Editing a helical minibinder against a macro domain

The target, a macro domain-containing protein: MNGVQFVFVFGSNLAGRHGKGAALYAKQHFGAEYGVGVGRTGNAYAIPTKDRELRTLSLEVVEEGIKAFIEYARERAREAPYEIFILTPIGCGLAGHAKANIAEIFKRLSLPENVLLSNTWVTD

The starting minibinder, 63 residues long: DEEFYEERAKKIIKRLRKIMGDEIFDELKEKYGEGLSDSEFAILLAKYLAKKNDEKFIDDFLR

Co-folded model of the target and the binder:
């Protein structure tokens, strides 16, 4: 039996700078890579919430990133059933979106069974 | 929102039992899960098992 593998899902900028907050935590502890602002690296998955100049992406664009993550996570549920994704309240820190708006997206979209929501992560 | 997060945690707990086996899961819950909700325990496991070298991990996690 293989053990569980946790994957940290965090809000990024499109340049992949990962210099503060949850993105820095992801780079330090989960394998987020400088220069990669979207998708899986190591045990981290980046959902863009800011552009390359650190300006906030619209809620619509953030939602498209969440949808892409969900599709990826569904695929991983079949191909790597030992993976559990930790989906943080992306876009609510430095990007400035209201927690209620991001939570509404999570509730409206059908999250796969391998996605754990966290509202208590220290780097919020 | 707490209720929504707890529902997700219950689904994750069920999945973790399937991945690790009930015996291993129950040992971890007995050792580390006392006094924690399902959501709190799932997050503790995530931080503990996903990170190997962060000595502040538990203190920062359990606020």
């Amino acid at each position: 039996m293989n053990g569980v593998q946790f994957v940290f899902v965090f809000g990024s900028n499109l340049a992949g700078r990962h210099g503060k907050g949850a993105a820095l935590y992801a780079k330090q502890h989960f394998g987020a890579e400088y220069g990669v602002g979207v998708g899986r690296t190591g045990n981290a998955y980046a959902i863009p919430t800011k552009d390359r100049e650190l300006r906030t992406l619209s809620l619509e664009v953030v939602e498209e990133g969440i949808k892409a993550f969900i599709e990826y996570a569904r695929e991983r549920a079949r191909e790597a059933p030992y993976e559990i994704f930790i989906l943080t309240p992306i876009g609510c820190g430095l990007a400035g979106h209201a927690k209620a708006n991001i939570a509404e997206i999570f509730k409206r979209l059908s999250l796969p069974e391998n996605v754990l929501l966290s509202n208590t992560w220290v780097t919020d | 929102d707490e209720e929504f997060y707890e529902e997700r945690a219950k689904k994750i707990i069920k999945r973790l039992r399937k991945i690790m086996g009930d015996e291993i899961f129950d040992e971890l819950k007995e050792k580390y899960g006392e006094g924690l909700s399902d959501s709190e325990f799932a997050i503790l496991l995530a931080k503990y098992l996903a990170k190997k070298n962060d000595e502040k991990f538990i203190d920062d996690f359990l606020r």

The site centers on exposed, largely hydrophobic strand residues of the target: F6, I84, I86, L116 and L117. Target helices flank it, with Y25, H29 and F30 on one side and F106, K107 and W121 on another, and a loop runs from L111 to N114. The starting binder meets it mainly through helices 1 and 3. All structures and binding outcomes here come from computation, not experiment. Each step edits the best design so far, called the parent, and residues belong to the binder unless marked as the target's.

Step 1 is D1→E/R15→Q/D54→N. D1 forms a salt bridge with target K107, R15 lies against target I84 and N114 and hydrogen-bonds to the target P81 backbone, and D54 has no steady contact. The variant is predicted to bind much more weakly, with no reliable pose. Glutamine may lack arginine's reach, though any of the edits could be responsible.

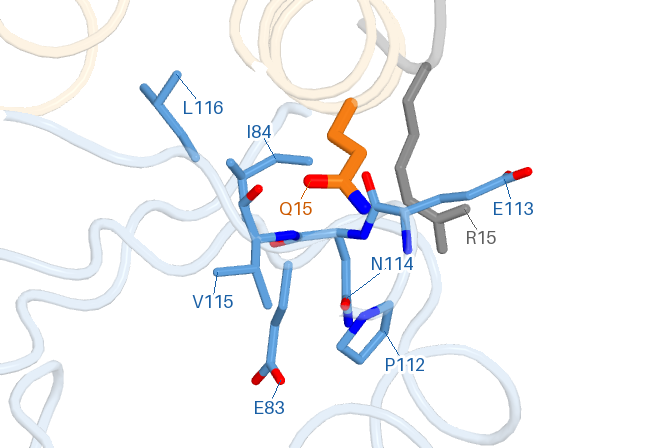
R15→Q near target I84 and N114, overlaid on the parent's pose, with the old side chain gray, the new one orange and target residues blue. Throughout, dashed lines are the polar contacts of just the one model drawn; only those that persist from model to model count as bonds in the text.

Step 2, L16→K/I19→M/L45→I, alters three hydrophobic residues. L16 touches target V4, I19 covers target G3, V4, Y82 and I84, and L45 grazes target F6. Predicted binding is far worse, and the complex cannot be modelled confidently. A charged lysine in this nonpolar patch is one plausible cause.

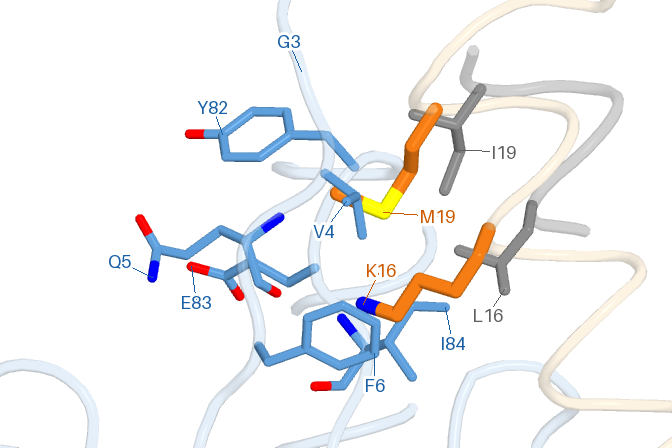
L16→K/I19→M near target V4, Y82 and I84, overlaid on the parent's pose.

Step 3 changes helix 3 with A46→D/K47→G/L49→V. A46 sits against target F6 and I86, K47 against target W121, and L49 against target F6. This design is expected to be a much weaker binder and has no dependable pose. Burying aspartate is probably costly, and glycine may loosen the helix.

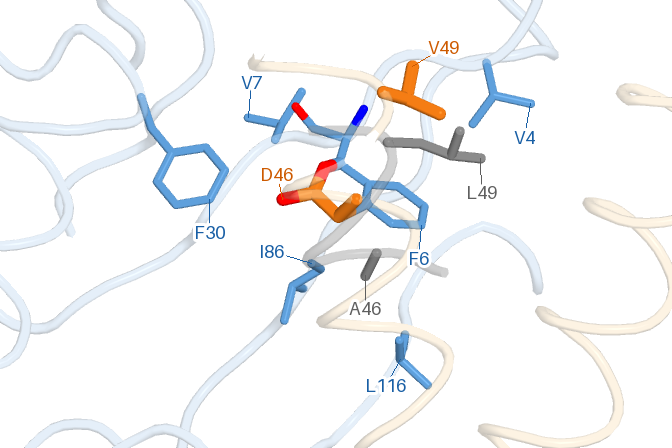
A46→D/L49→V beside target F6 and I86.

Step 4 is the single edit F4→W, where the phenylalanine rests on target F106, K107 and L117. It is predicted to strengthen binding and is carried forward. W4 keeps those neighbors and adds target L111, so the larger ring probably fills this hydrophobic recess more fully. The pose also shifts, and R15 gains a salt bridge with target E113.

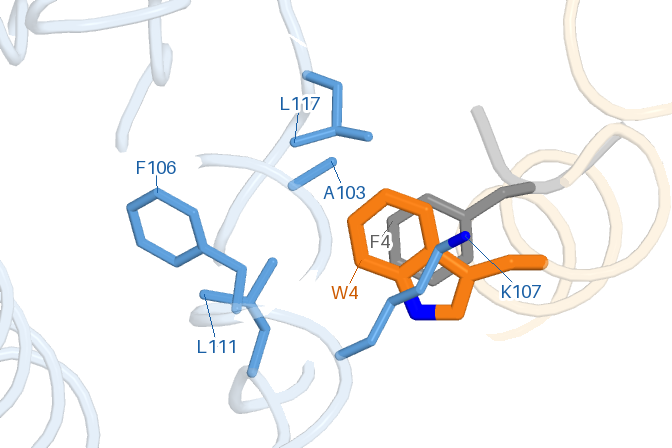
F4→W among target F106, K107, L111 and L117.

Step 5 is L16→Y/I58→V/F61→H. In the shifted pose, L16 touches target I84. From helix 4, I58 meets target F6, F30 and I86, and F61 meets target F8, Y25 and T88. The variant is far inferior by the score. V58 retains only target F6, while H61 hydrogen-bonds to target Y25 but loses target F8 and T88. The new bond apparently cannot repay the lost packing.

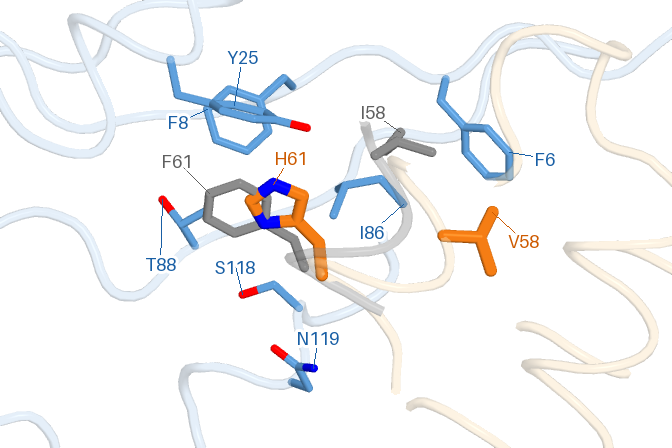
I58→V/F61→H near target F6, F8, Y25 and I86.

In step 6, A50→V/L62→G, the alanine lies on target F6 and the leucine only brushes target L116 and N119. The pair is predicted to weaken binding greatly. V50 still touches target F6, but I58 loses that contact, and G62 makes almost none. Crowding by valine or a helix frayed by glycine could be the cause.

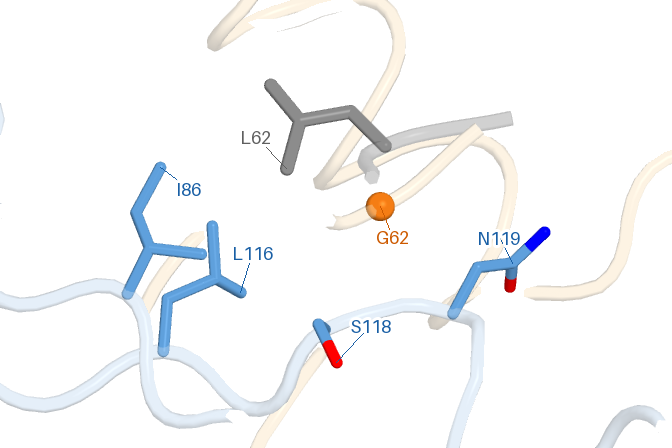
L62→G near target I86, L116 and N119.

Step 7 is Y5→K/L49→F. Y5 lies across target L117, W121 and V122, and L49 across target V4 and F6. The result is predicted to bind much worse. K5 loses target W121, and F49 trades target F6 for target M1. The pose moves and I19 loses target V4, Y82 and I84, perhaps because the bulkier residue 49 displaces the binder.

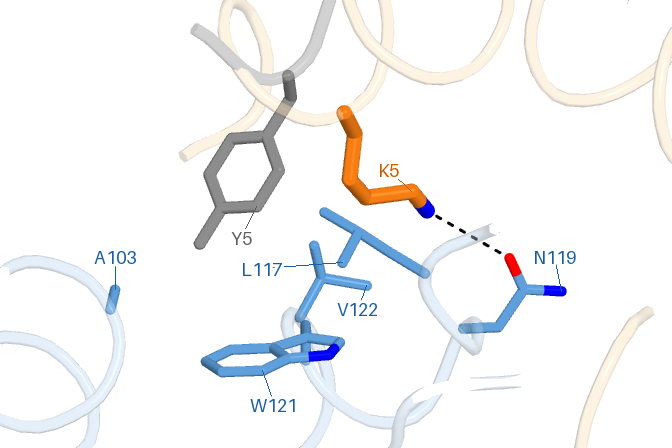
Y5→K beside target L117, W121 and V122.

Step 8 is R8→M/F57→S. R8 hydrogen-bonds to the backbone of target L111, P112 and V115, and F57 leans on target H29 and F30. The variant is predicted to bind more tightly and becomes the parent. M8 gives up those bonds but lies against target L111 and L117, while K11 takes over the bond to the target L111 backbone. S57 keeps both neighbors and adds a backbone hydrogen bond with target Y25. Either edit could supply the gain.

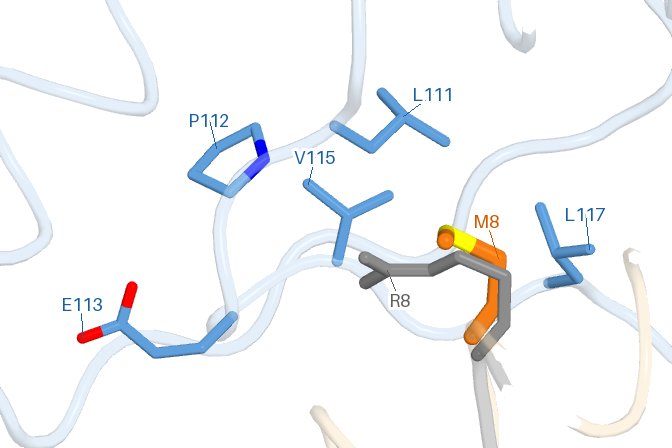
R8→M beside target L111, P112, V115 and L117.

Step 9 is I12→V/M20→N. I12 is set among target I84, N114, V115 and L116, whereas M20 has no steady contact. A much weaker binder is expected, and no trustworthy pose emerges. Valine may underfill the site, or asparagine may destabilize helix 1.

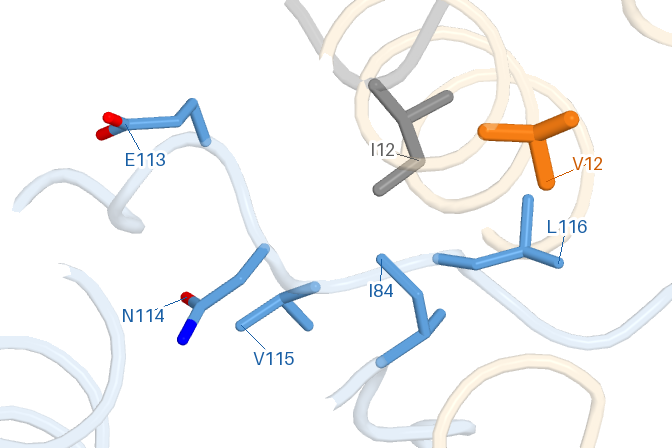
I12→V near target I84, V115 and L116, overlaid on the parent's pose.

Step 10, A50→T/S57→E, replaces the alanine on target F6 and the serine beside target Y25, H29 and F30. It is inferior by the score. E57 keeps the serine's contacts, but T50 hardly reaches target F6. Together with step 6, this suggests that branched side chains suit position 50 poorly, although neither was tried alone.

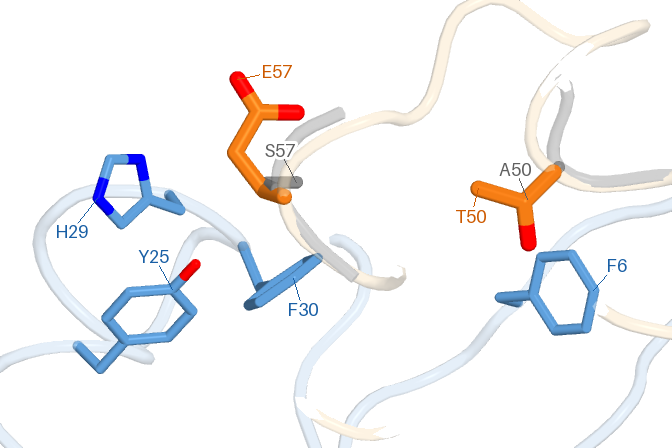
A50→T/S57→E near target F6, Y25, H29 and F30.

Step 11 is M20→L, at a residue with no steady target contact. Predicted binding is essentially unchanged, so the parent stays. Leucine likewise makes no lasting contact, as fits a conservative swap outside the interface.

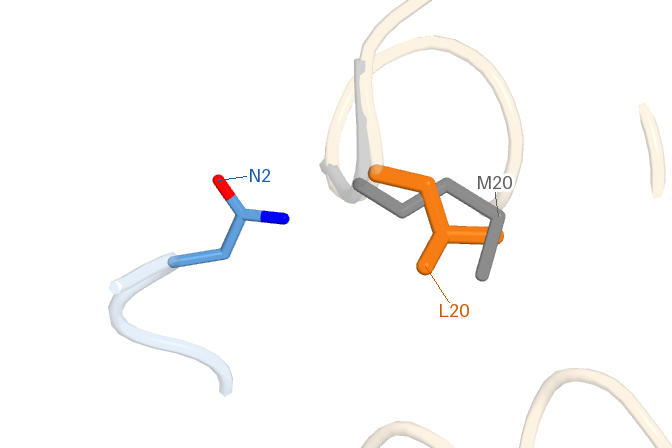
M20→L near target N2.

Step 12 is R15→I/L16→F/L49→A. R15 pairs with target E113 and hydrogen-bonds to the backbone of target A77 and P81. L16 touches target I84, and L49 target V4 and F6. The variant is predicted to bind far more weakly, without a credible pose. Isoleucine cannot make arginine's polar bonds, and alanine offers less surface than leucine, so both may contribute.

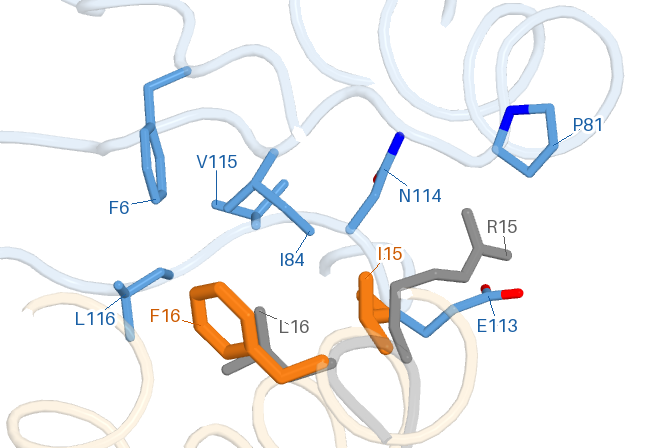
R15→I/L16→F near target P81, I84 and E113, overlaid on the parent's pose.

Step 13 is I12→F/D59→E/R63→K. I12 contacts target I84 and N114 to L116, D59 has no steady partner, and R63 skims target N119. By the score, the variant is about level with the parent, which is retained. F12 keeps the same neighbors and K63 gains a backbone hydrogen bond with target N119, but W4 and Y5 lose contacts with target W121. Gains and losses may cancel.

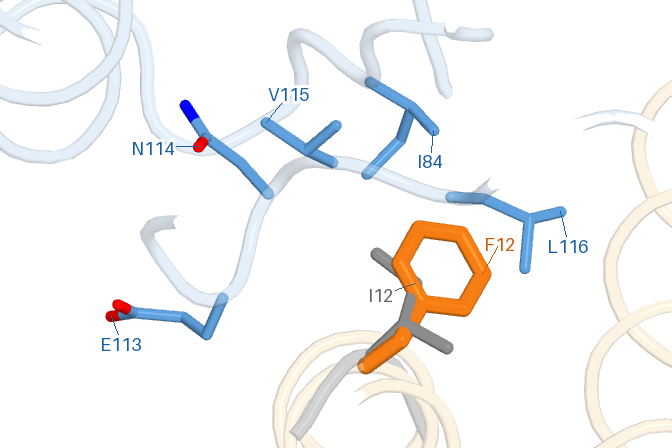
I12→F among target I84, N114, V115 and L116.

Step 14 makes I12→F alone, in the same site between target I84 and L116. It is predicted to bind worse. The ring keeps isoleucine's neighbors, yet W4 loses target W121, M8 loses target L117 and A46 loses target F6. In this parent, the extra bulk seems to disturb packing elsewhere.

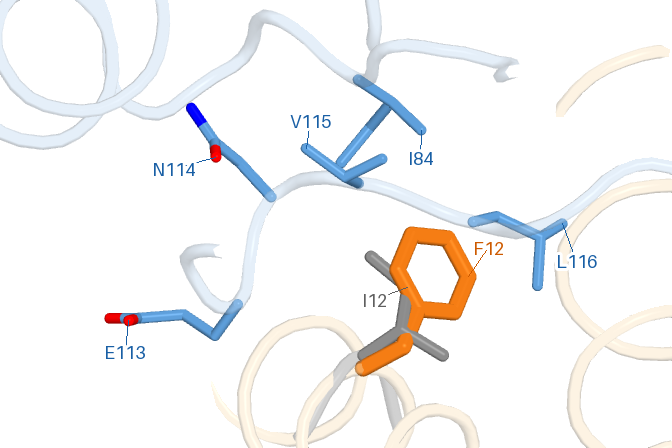
I12→F alone, with target I84, V115 and L116.

Step 15 is D1→M/Y5→I/M8→Q. D1 pairs with target K107, Y5 covers target L117, W121 and V122, and M8 touches target L111 and L117. This design is expected to be a stronger binder and replaces the parent. Binder M1 settles against target K99 and W121, and I5 keeps only target L117. Q8 preserves methionine's packing and restores hydrogen bonds to the backbone of target P112 and V115. An amide suits a place where exposed backbone borders nonpolar side chains, though the credit cannot be divided among the edits.

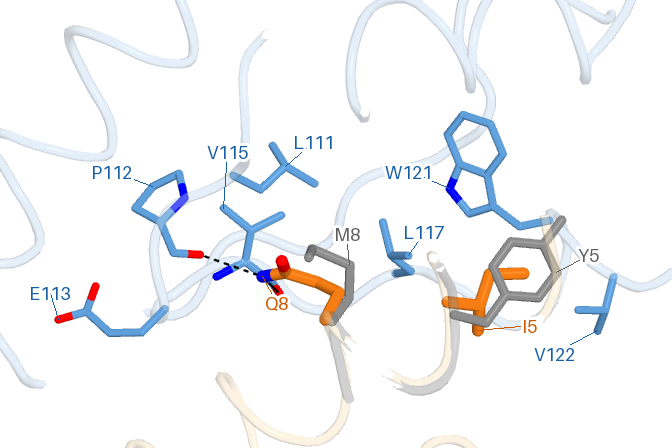
Y5→I/M8→Q near target P112, V115, L117 and W121.

Step 16 is I12→F/S57→E/D59→E. I12 still lies among target I84 and N114 to L116, S57 meets target Y25, H29 and F30, and D59 has no steady contact. The combination is predicted to bind better and is kept. The edited residues have the same partners as before, while binder M1 gains target A103 and F61 gains target I86. These contacts do not clearly explain the result. Since I12→F alone was unfavorable in the previous parent, its effect may depend on the surrounding sequence.

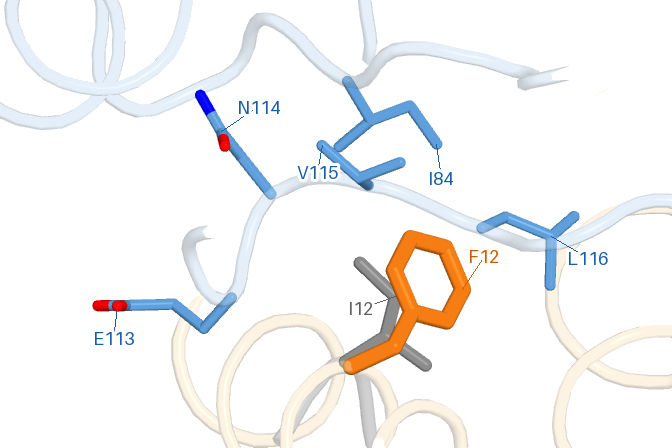
I12→F in the updated parent, beside target I84, N114 and L116.

Step 17 is L16→F/F61→M/L62→W. L16 touches target I84, F61 spans target F8, Y25, I86, T88 and S118, and L62 meets target I86 and L116. The edits are predicted to weaken binding sharply. F16 has no steady contact, M61 leaves target F8 and T88 for target F6 and F30, and W62 loses target L116. As in step 5, replacing F61 forfeits packing that its ring probably supplies best.

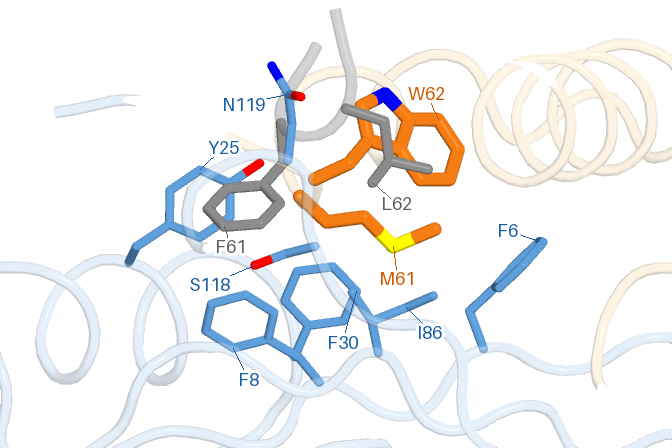
F61→M/L62→W near target F6, F8, Y25 and I86.

Step 18 is L16→I/I58→F, with L16 on target I84 and I58 on target F6, F30 and I86. The variant is predicted to bind more weakly. I16 keeps its partner and F58 adds target V7 and F8, but L62 loses target L116 and E55 loses target F6. The larger ring may gain contacts at its neighbors' expense.

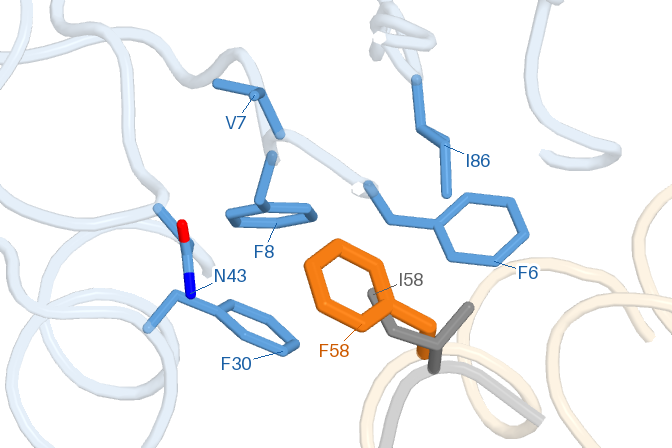
I58→F among target F6, F8, F30 and I86.

The best design comes from step 16 and differs from the start by D1→M/F4→W/Y5→I/R8→Q/I12→F/F57→E/D59→E. It has a confidently modelled interface and is predicted to bind far better than the starting design.

Its sequence: MEEWIEEQAKKFIKRLRKIMGDEIFDELKEKYGEGLSDSEFAILLAKYLAKKNDEKEIEDFLR

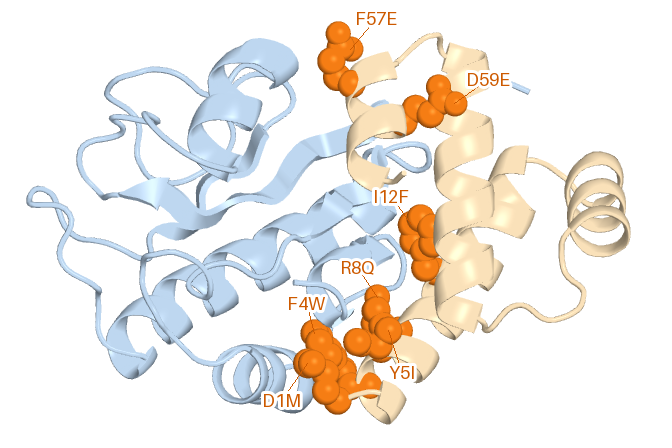
The final complex, with the target pale blue, the binder pale orange and side chains that differ from the start as orange spheres.

The predictions favor a binder with two hydrophobic anchors. On helix 1, tryptophan at position 4, the only gain traced to a single edit, fits against target F106, K107 and L117. Position 12 takes isoleucine or, in the right background, phenylalanine against target I84 and L116. On helix 4, I58, F61 and L62 cover the surface formed by target F6, F8, F30 and I86. Between and beside these anchors, the favored designs keep leucine at 16 and 49 and a small alanine at 50.

Along the target loop, the predictions favor glutamine at 8 for backbone hydrogen bonds and arginine at 15 to reach target E113 and the P81 backbone. Positions 1, 5 and 57 accept quite different side chains. Mostly on the evidence of combined edits, the changes to avoid are charges in the nonpolar patch, glycine in the contacting helices, branching at 50, resizing 49 or 58, and removing R15 or the ring at 61.